# Side-chain swaps in a minibinder for an Acinetobacter surface-adhesin E family protein

Target sequence: MSNVCLITFWYSLFIHVERRMNKLLFIALLLLGTNSLAATWEKVGENNASKYYFDSDSITPVNFKGKNIIKAWEKVVVKKPNGNTYKINDEVLSLTYFDCGSRLSGTKEIVTKRNGREIEDLSVSTNYPSLNDVVPESATEATFNSVCTTYQIKTGTRS

Starting binder: MRKFKFPPEKRDLIIEQAILYIQKGVASGYSEERAVELLSERYDFSEEEVEEILEERKRRFLRR

Modelled complex:
Amino acid sequence: MSNVCLITFWYSLFIHVERRMNKLLFIALLLLGTNSLAATWEKVGENNASKYYFDSDSITPVNFKGKNIIKAWEKVVVKKPNGNTYKINDEVLSLTYFDCGSRLSGTKEIVTKRNGREIEDLSVSTNYPSLNDVVPESATEATFNSVCTTYQIKTGTRS
Amino acid sequence: MRKFKFPPEKRDLIIEQAILYIQKGVASGYSEERAVELLSERYDFSEEEVEEILEERKRRFLRR
Repeated sequence: MSNVCLITFWYSLFIHVERRMNKLLFIALLLLGTNSLAATWEKVGENNASKYYFDSDSITPVNFKGKNIIKAWEKVVVKKPNGNTYKINDEVLSLTYFDCGSRLSGTKEIVTKRNGREIEDLSVSTNYPSLNDVVPESATEATFNSVCTTYQIKTGTRS
Repeated sequence: MRKFKFPPEKRDLIIEQAILYIQKGVASGYSEERAVELLSERYDFSEEEVEEILEERKRRFLRR
């Protein structure tokens, strides 16, 4: 028992609190140290060219010219080279504004990562993007619906 | 002839937004030609306006 207890205690020693292990303190430190670093990529869909995600933790309310809307990061992971712009496994991250009530969206910024490095950062120079109608039956509509539904579940919709 | 149909102070924003529209379309699987076609149809850009958008897009890729 005693020798096995010392060995099984091994990974609880990361922060050297094992002597007076306080699980609540340890959990609190983890919450304080890691919450801002993690994204939660929710899969929206996939076609032959790409996989689509949004970061459910990035959904943020914004005041857009007096109207309350939301913004969130979305991600496209490229499965096939398509045109001269993207290669397989490129991650195309977009900061997109969503007016869920009016079904409008617009992208403020696109960041492209390749092999873990940022290779491109495109944005509009204004504080807010232009919003346009969501195109029916598009990947944009699928992402829009998923983001807006997730926001409603988190903040206002009760089941 | 070459007048952009929006006021000059909005021209840069419109071009910036159009570039992002093209990039998102290509990332989602459209060819560059198809993404440009959809942009032109949706926003009723003239051929001259599309050419100006594509020239600015090219300049931004050359800057990196």

All structures are models, and the effects on binding are computed estimates that have not been tested by experiment.

## L20S

L20S may render the binder far less potent than the starting design. In the binder's first helix, Leu20 rests against the target's Thr107, Ile110 and Leu122. With serine there, the mutant cannot be placed reliably on the target. A small polar side chain probably leaves this largely hydrophobic patch uncovered, and the starting design remains the running best.

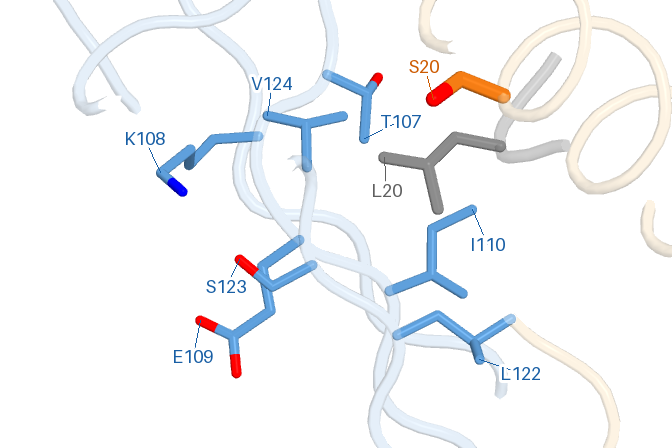
L20S beside the target's Thr107, Ile110 and Leu122, with the old side chain gray, the new one orange and target residues blue. Dashes in these pictures mark polar contacts in a single prediction; a bond that most other predictions lack is treated as absent in the text.

## L20I + V26L

The predicted effect of L20I + V26L on binding is positive. Ile20 keeps leucine's partners and adds the target's Ser123. Farther along the helix, Leu26 lies against the target's Asn82, Thr85 and Tyr86, as valine did, and gains a hydrogen bond from its backbone to Asn82. The longer side chain may fit this loop better, but the mutant cannot separate the two swaps. Both enter the running best.

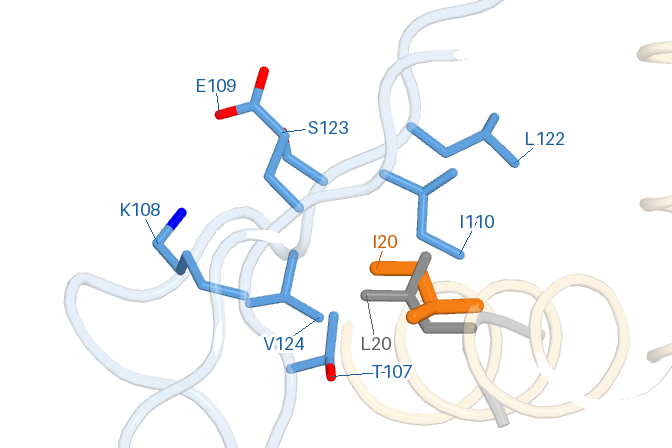
L20I with the target's Thr107, Ile110, Leu122 and Ser123.

## F61L

The modeled effect of F61L is favorable. In the binder's third helix, Phe61 leans on the target's Thr85 and Glu120, whereas leucine only grazes Glu120 and Leu122. Meanwhile, binder Arg60 gains a hydrogen bond to the backbone of target Ser123, and binder Arg64 reaches target Ile119, although binder Arg57 loses its bond to Thr85. Removing the ring may let the helix end settle differently. F61L is carried forward.

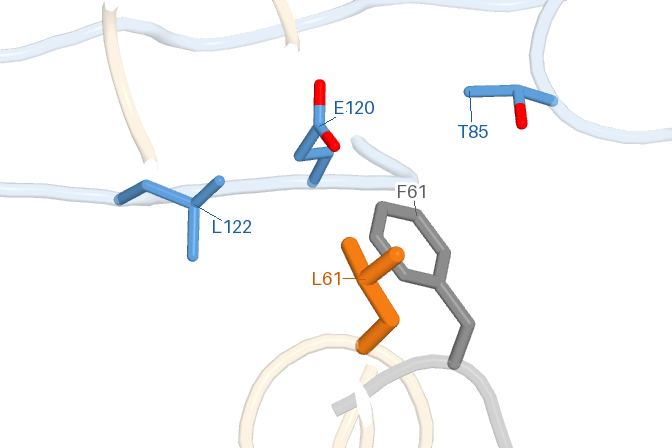
F61L near the target's Thr85, Glu120 and Leu122.

## I14V + I20L

I14V + I20L may leave the binder about as potent as the running best. Binder position 14 has no lasting contact with the target as either residue. Leu20 covers the same target patch as isoleucine, here adding Ile110. Both swaps preserve hydrophobic character, and neither is kept.

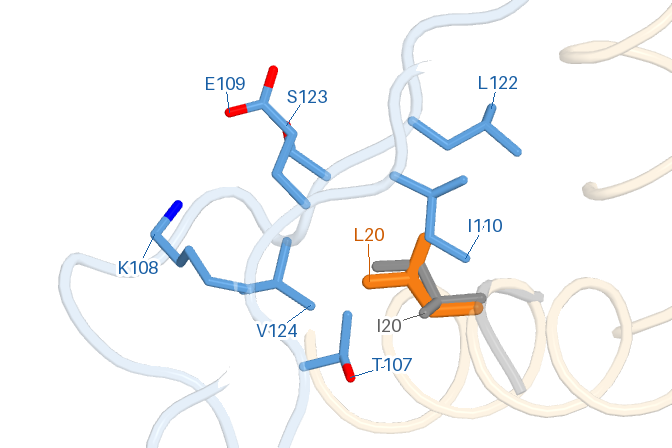
I20L against the target's Thr107, Ile110, Leu122 and Ser123.

## I14V

The computed effect of I14V alone is neutral. Shortening this first-helix side chain neither makes nor breaks a direct contact. Binder Arg64 loses a salt bridge to target Glu120, at no evident cost. The running best keeps Ile14.

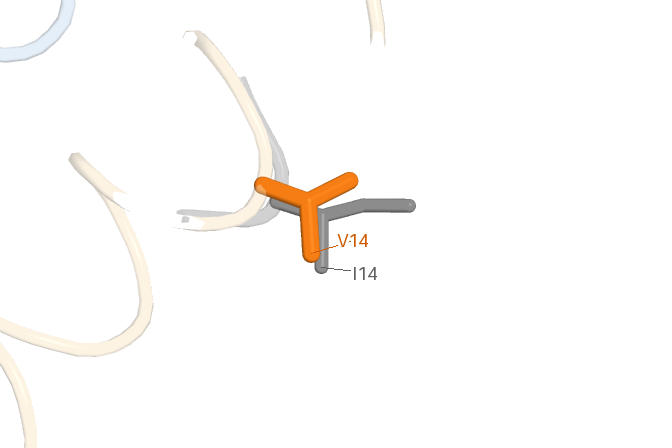
I14V, with no target residue near enough to be drawn.

## I20L

By itself, I20L is also predicted to be neutral. Leucine retains isoleucine's contacts with the target's Thr107, Leu122 and Ser123 and adds Lys108 and Ile110, without benefit. The patch seems to accept either branched side chain, which suggests that V26L supplied the earlier paired gain. Ile20 stays.

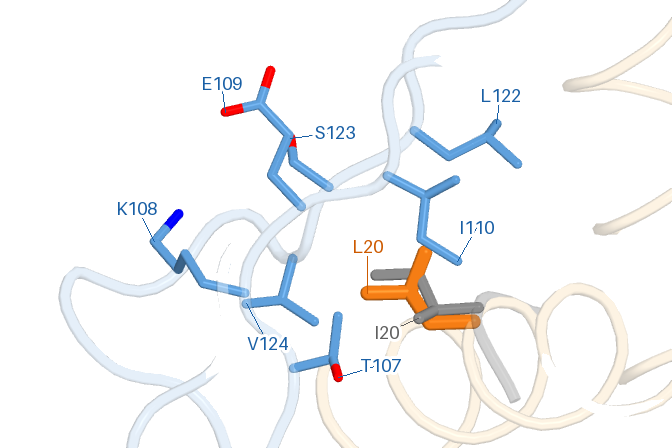
I20L with the target's Thr107, Lys108, Ile110, Leu122 and Ser123.

## I20L + F45L

I20L + F45L may make the binder neither more nor less potent than the running best. Leu20 repeats the contacts it makes as a single swap. Position 45, in a binder loop, does not engage the target with either side chain, so its ring appears dispensable in the model. Neither swap is adopted.

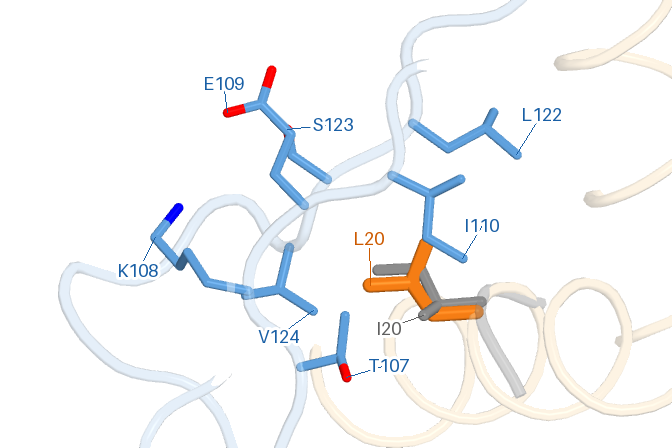
I20L beside the target strand running from Thr107 to Ile110.

## Q23L

The predicted effect of Q23L is negative. Gln23, in the binder's first helix, hydrogen-bonds to the target's Tyr86 and Glu120 while touching Ile110 and Leu122. Leucine keeps only the Ile110 contact and bonds to Tyr86 through its own backbone. This spot mixes polar and nonpolar partners, and glutamine's amide probably serves it better than a plain hydrocarbon. Gln23 stays.

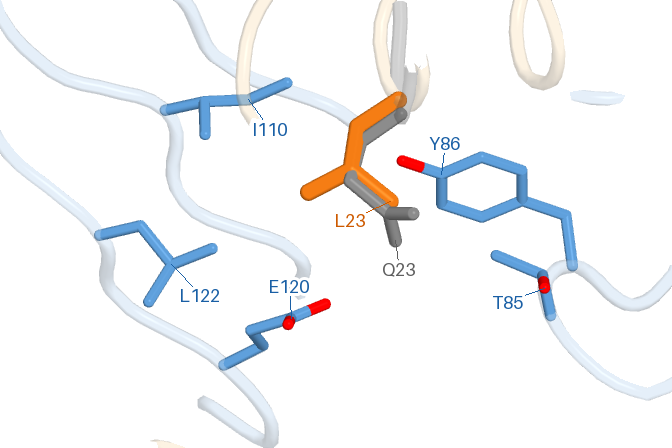
Q23L among the target's Tyr86, Ile110, Glu120 and Leu122.

## K24A

The modeled effect of K24A is strongly detrimental. Next along the binder helix, Lys24 forms a salt bridge with target Glu74, hydrogen-bonds to Thr107 and lies along Thr107 and Ile110. Alanine merely brushes Ile110. Losing both the charge and the reach of lysine likely removes a main anchor, so the swap is dropped.

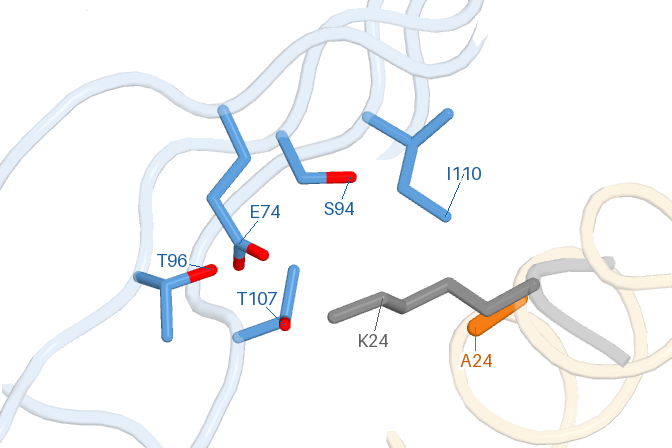
K24A facing the target's Glu74, Thr107 and Ile110.

## E16K

E16K may render the binder more potent than the running best. Glu16, in the first helix, touches the target's Val124 and Ser125 and hydrogen-bonds to the latter. Lysine gives up these contacts to lie against target Leu122, which binder Ile19 now also reaches, while binder Ala27 gains target Val76. A positive charge may suit a strand that carries the acidic Glu120 and Asp121, though Lys16 forms no salt bridge. E16K joins the running best.

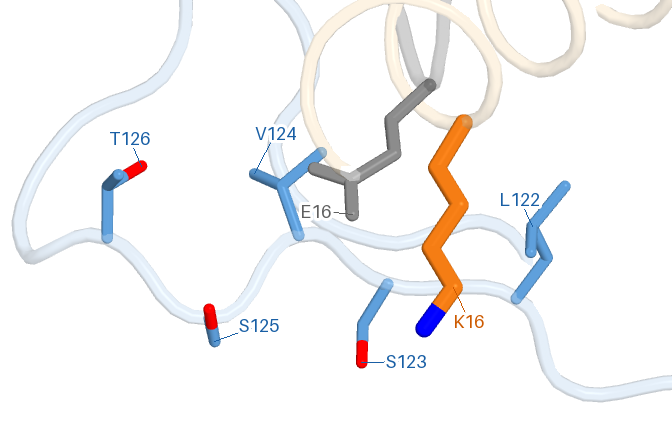
E16K along the target strand from Leu122 to Thr126.

## Y30Q

The computed effect of Y30Q is neutral. Position 30, in the loop after the binder's first helix, hydrogen-bonds to target Asn82 through its backbone. Glutamine preserves that bond, which presumably explains why the ring is not missed. The running best is unchanged.

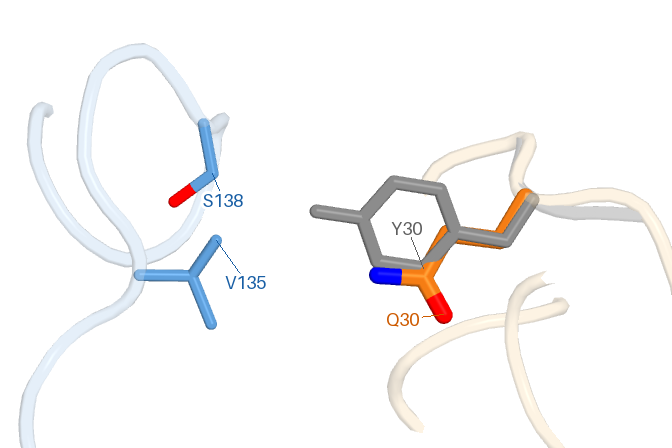
Y30Q near the target's Val135 and Ser138.

## R60F

R60F is predicted to be detrimental. Arg60, in the binder's third helix, now only skims the target's Glu120 and Leu122, and phenylalanine presses against both. However, binder Ile20 loses target Ser123, and binder Leu38 loses target Val135. The ring may disturb the fit elsewhere, or the positive charge near Glu120 may be missed. Arg60 is retained.

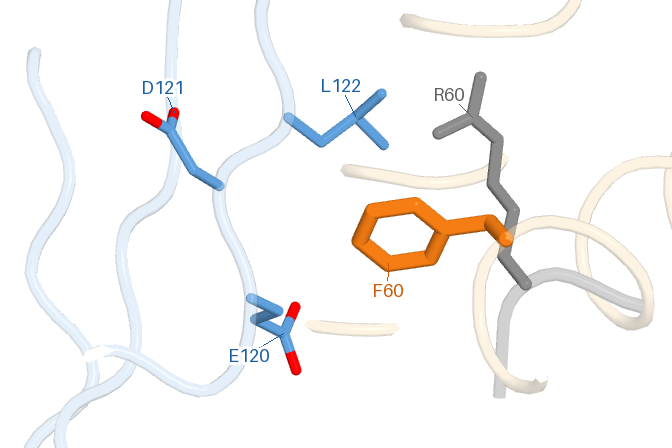
R60F beside the target's Glu120, Asp121 and Leu122.

## Y30N

Y30N may leave the binder as potent as the running best. Asparagine, like tyrosine and glutamine, supplies the backbone hydrogen bond to target Asn82. This again suggests that the main chain matters more than the side chain in this part of the binder loop. Tyr30 remains.

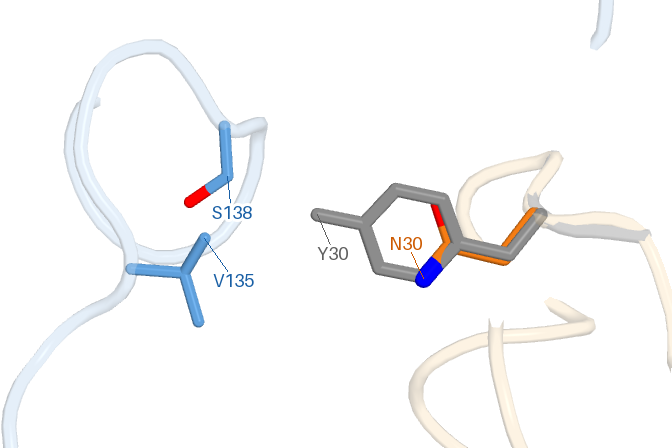
Y30N with the target's Val135 and Ser138.

## A27H

The modeled effect of A27H is negative. Near the end of the binder's first helix, Ala27 nestles among the target's Val76, Tyr86 and Val92. Histidine keeps these neighbors and adds bonds from its backbone to target Ser50 and Tyr52, but binder Ile20, Gln23 and Leu38 each lose a contact. A bulky polar ring probably crowds a hydrophobic site that suits a methyl group. Ala27 stays.

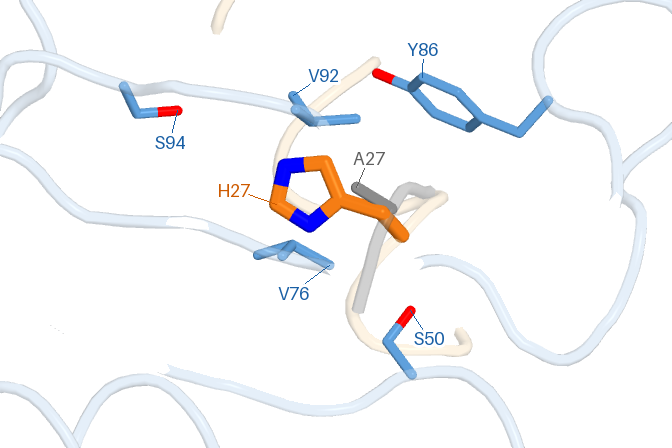
A27H among the target's Ser50, Val76, Tyr86 and Val92.

## K16Y

The computed effect of K16Y is unfavorable. Tyrosine touches target Leu122 just as lysine does, so the direct contacts do not explain the result. Since both acidic glutamate and neutral tyrosine fare worse at binder position 16, lysine's positive charge may be what helps. The swap is not kept.

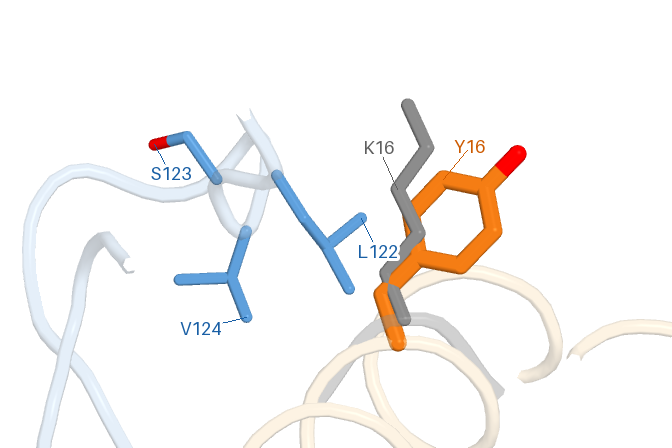
K16Y next to the target's Leu122, Ser123 and Val124.

## I20Q

I20Q may render the binder less potent than the running best. Glutamine still covers the target's Thr107, Ile110 and Leu122 and adds hydrogen bonds to the backbones of Lys108 and Leu122, but loses Ser123. Those bonds apparently do not repay the cost of burying a polar amide. With the results for serine and leucine, this points to a need for hydrophobic bulk, and Ile20 is retained.

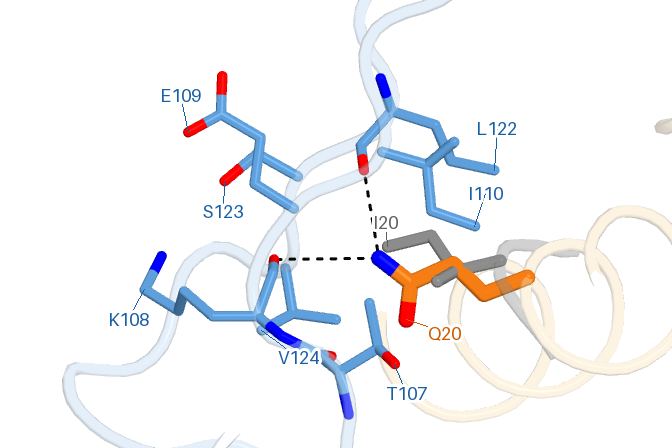
I20Q with the target's Thr107, Lys108, Ile110 and Leu122.

## The resulting design

The best design overall carries E16K + L20I + V26L + F61L. It is predicted to bind far better than the starting design, and its interface is modeled with confidence.

Final binder: MRKFKFPPEKRDLIIKQAIIYIQKGLASGYSEERAVELLSERYDFSEEEVEEILEERKRRLLRR

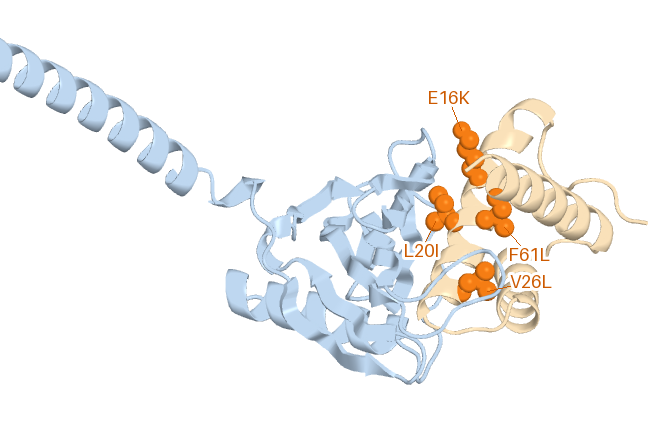
The final complex, with the target pale blue, the binder pale orange and the side chains that differ from the start as orange spheres.

## What the predictions favor

The binder's first helix carries most of the interface. The predictions favor isoleucine or leucine at position 20, over the target's Thr107, Ile110 and Leu122, and lysine at 24, paired with target Glu74. They also favor lysine at 16, glutamine at 23 near target Tyr86 and Glu120, a small alanine at 27, and probably leucine at 26 against the target's Asn82 loop. Binder Leu13 and Gln17 contact the target around Val124 throughout, but are never swapped.

In the third helix, the models prefer arginine at 60 and leucine at 61 to phenylalanine at either. Positions 14, 30 and 45 tolerate the swaps tried. The changes to avoid are polar residues at 20, truncation at 24, leucine at 23, glutamate or tyrosine at 16, and a bulky ring at 27. Added contacts alone do not ensure better predicted binding, because the side chain's size, polarity and charge must also suit its site.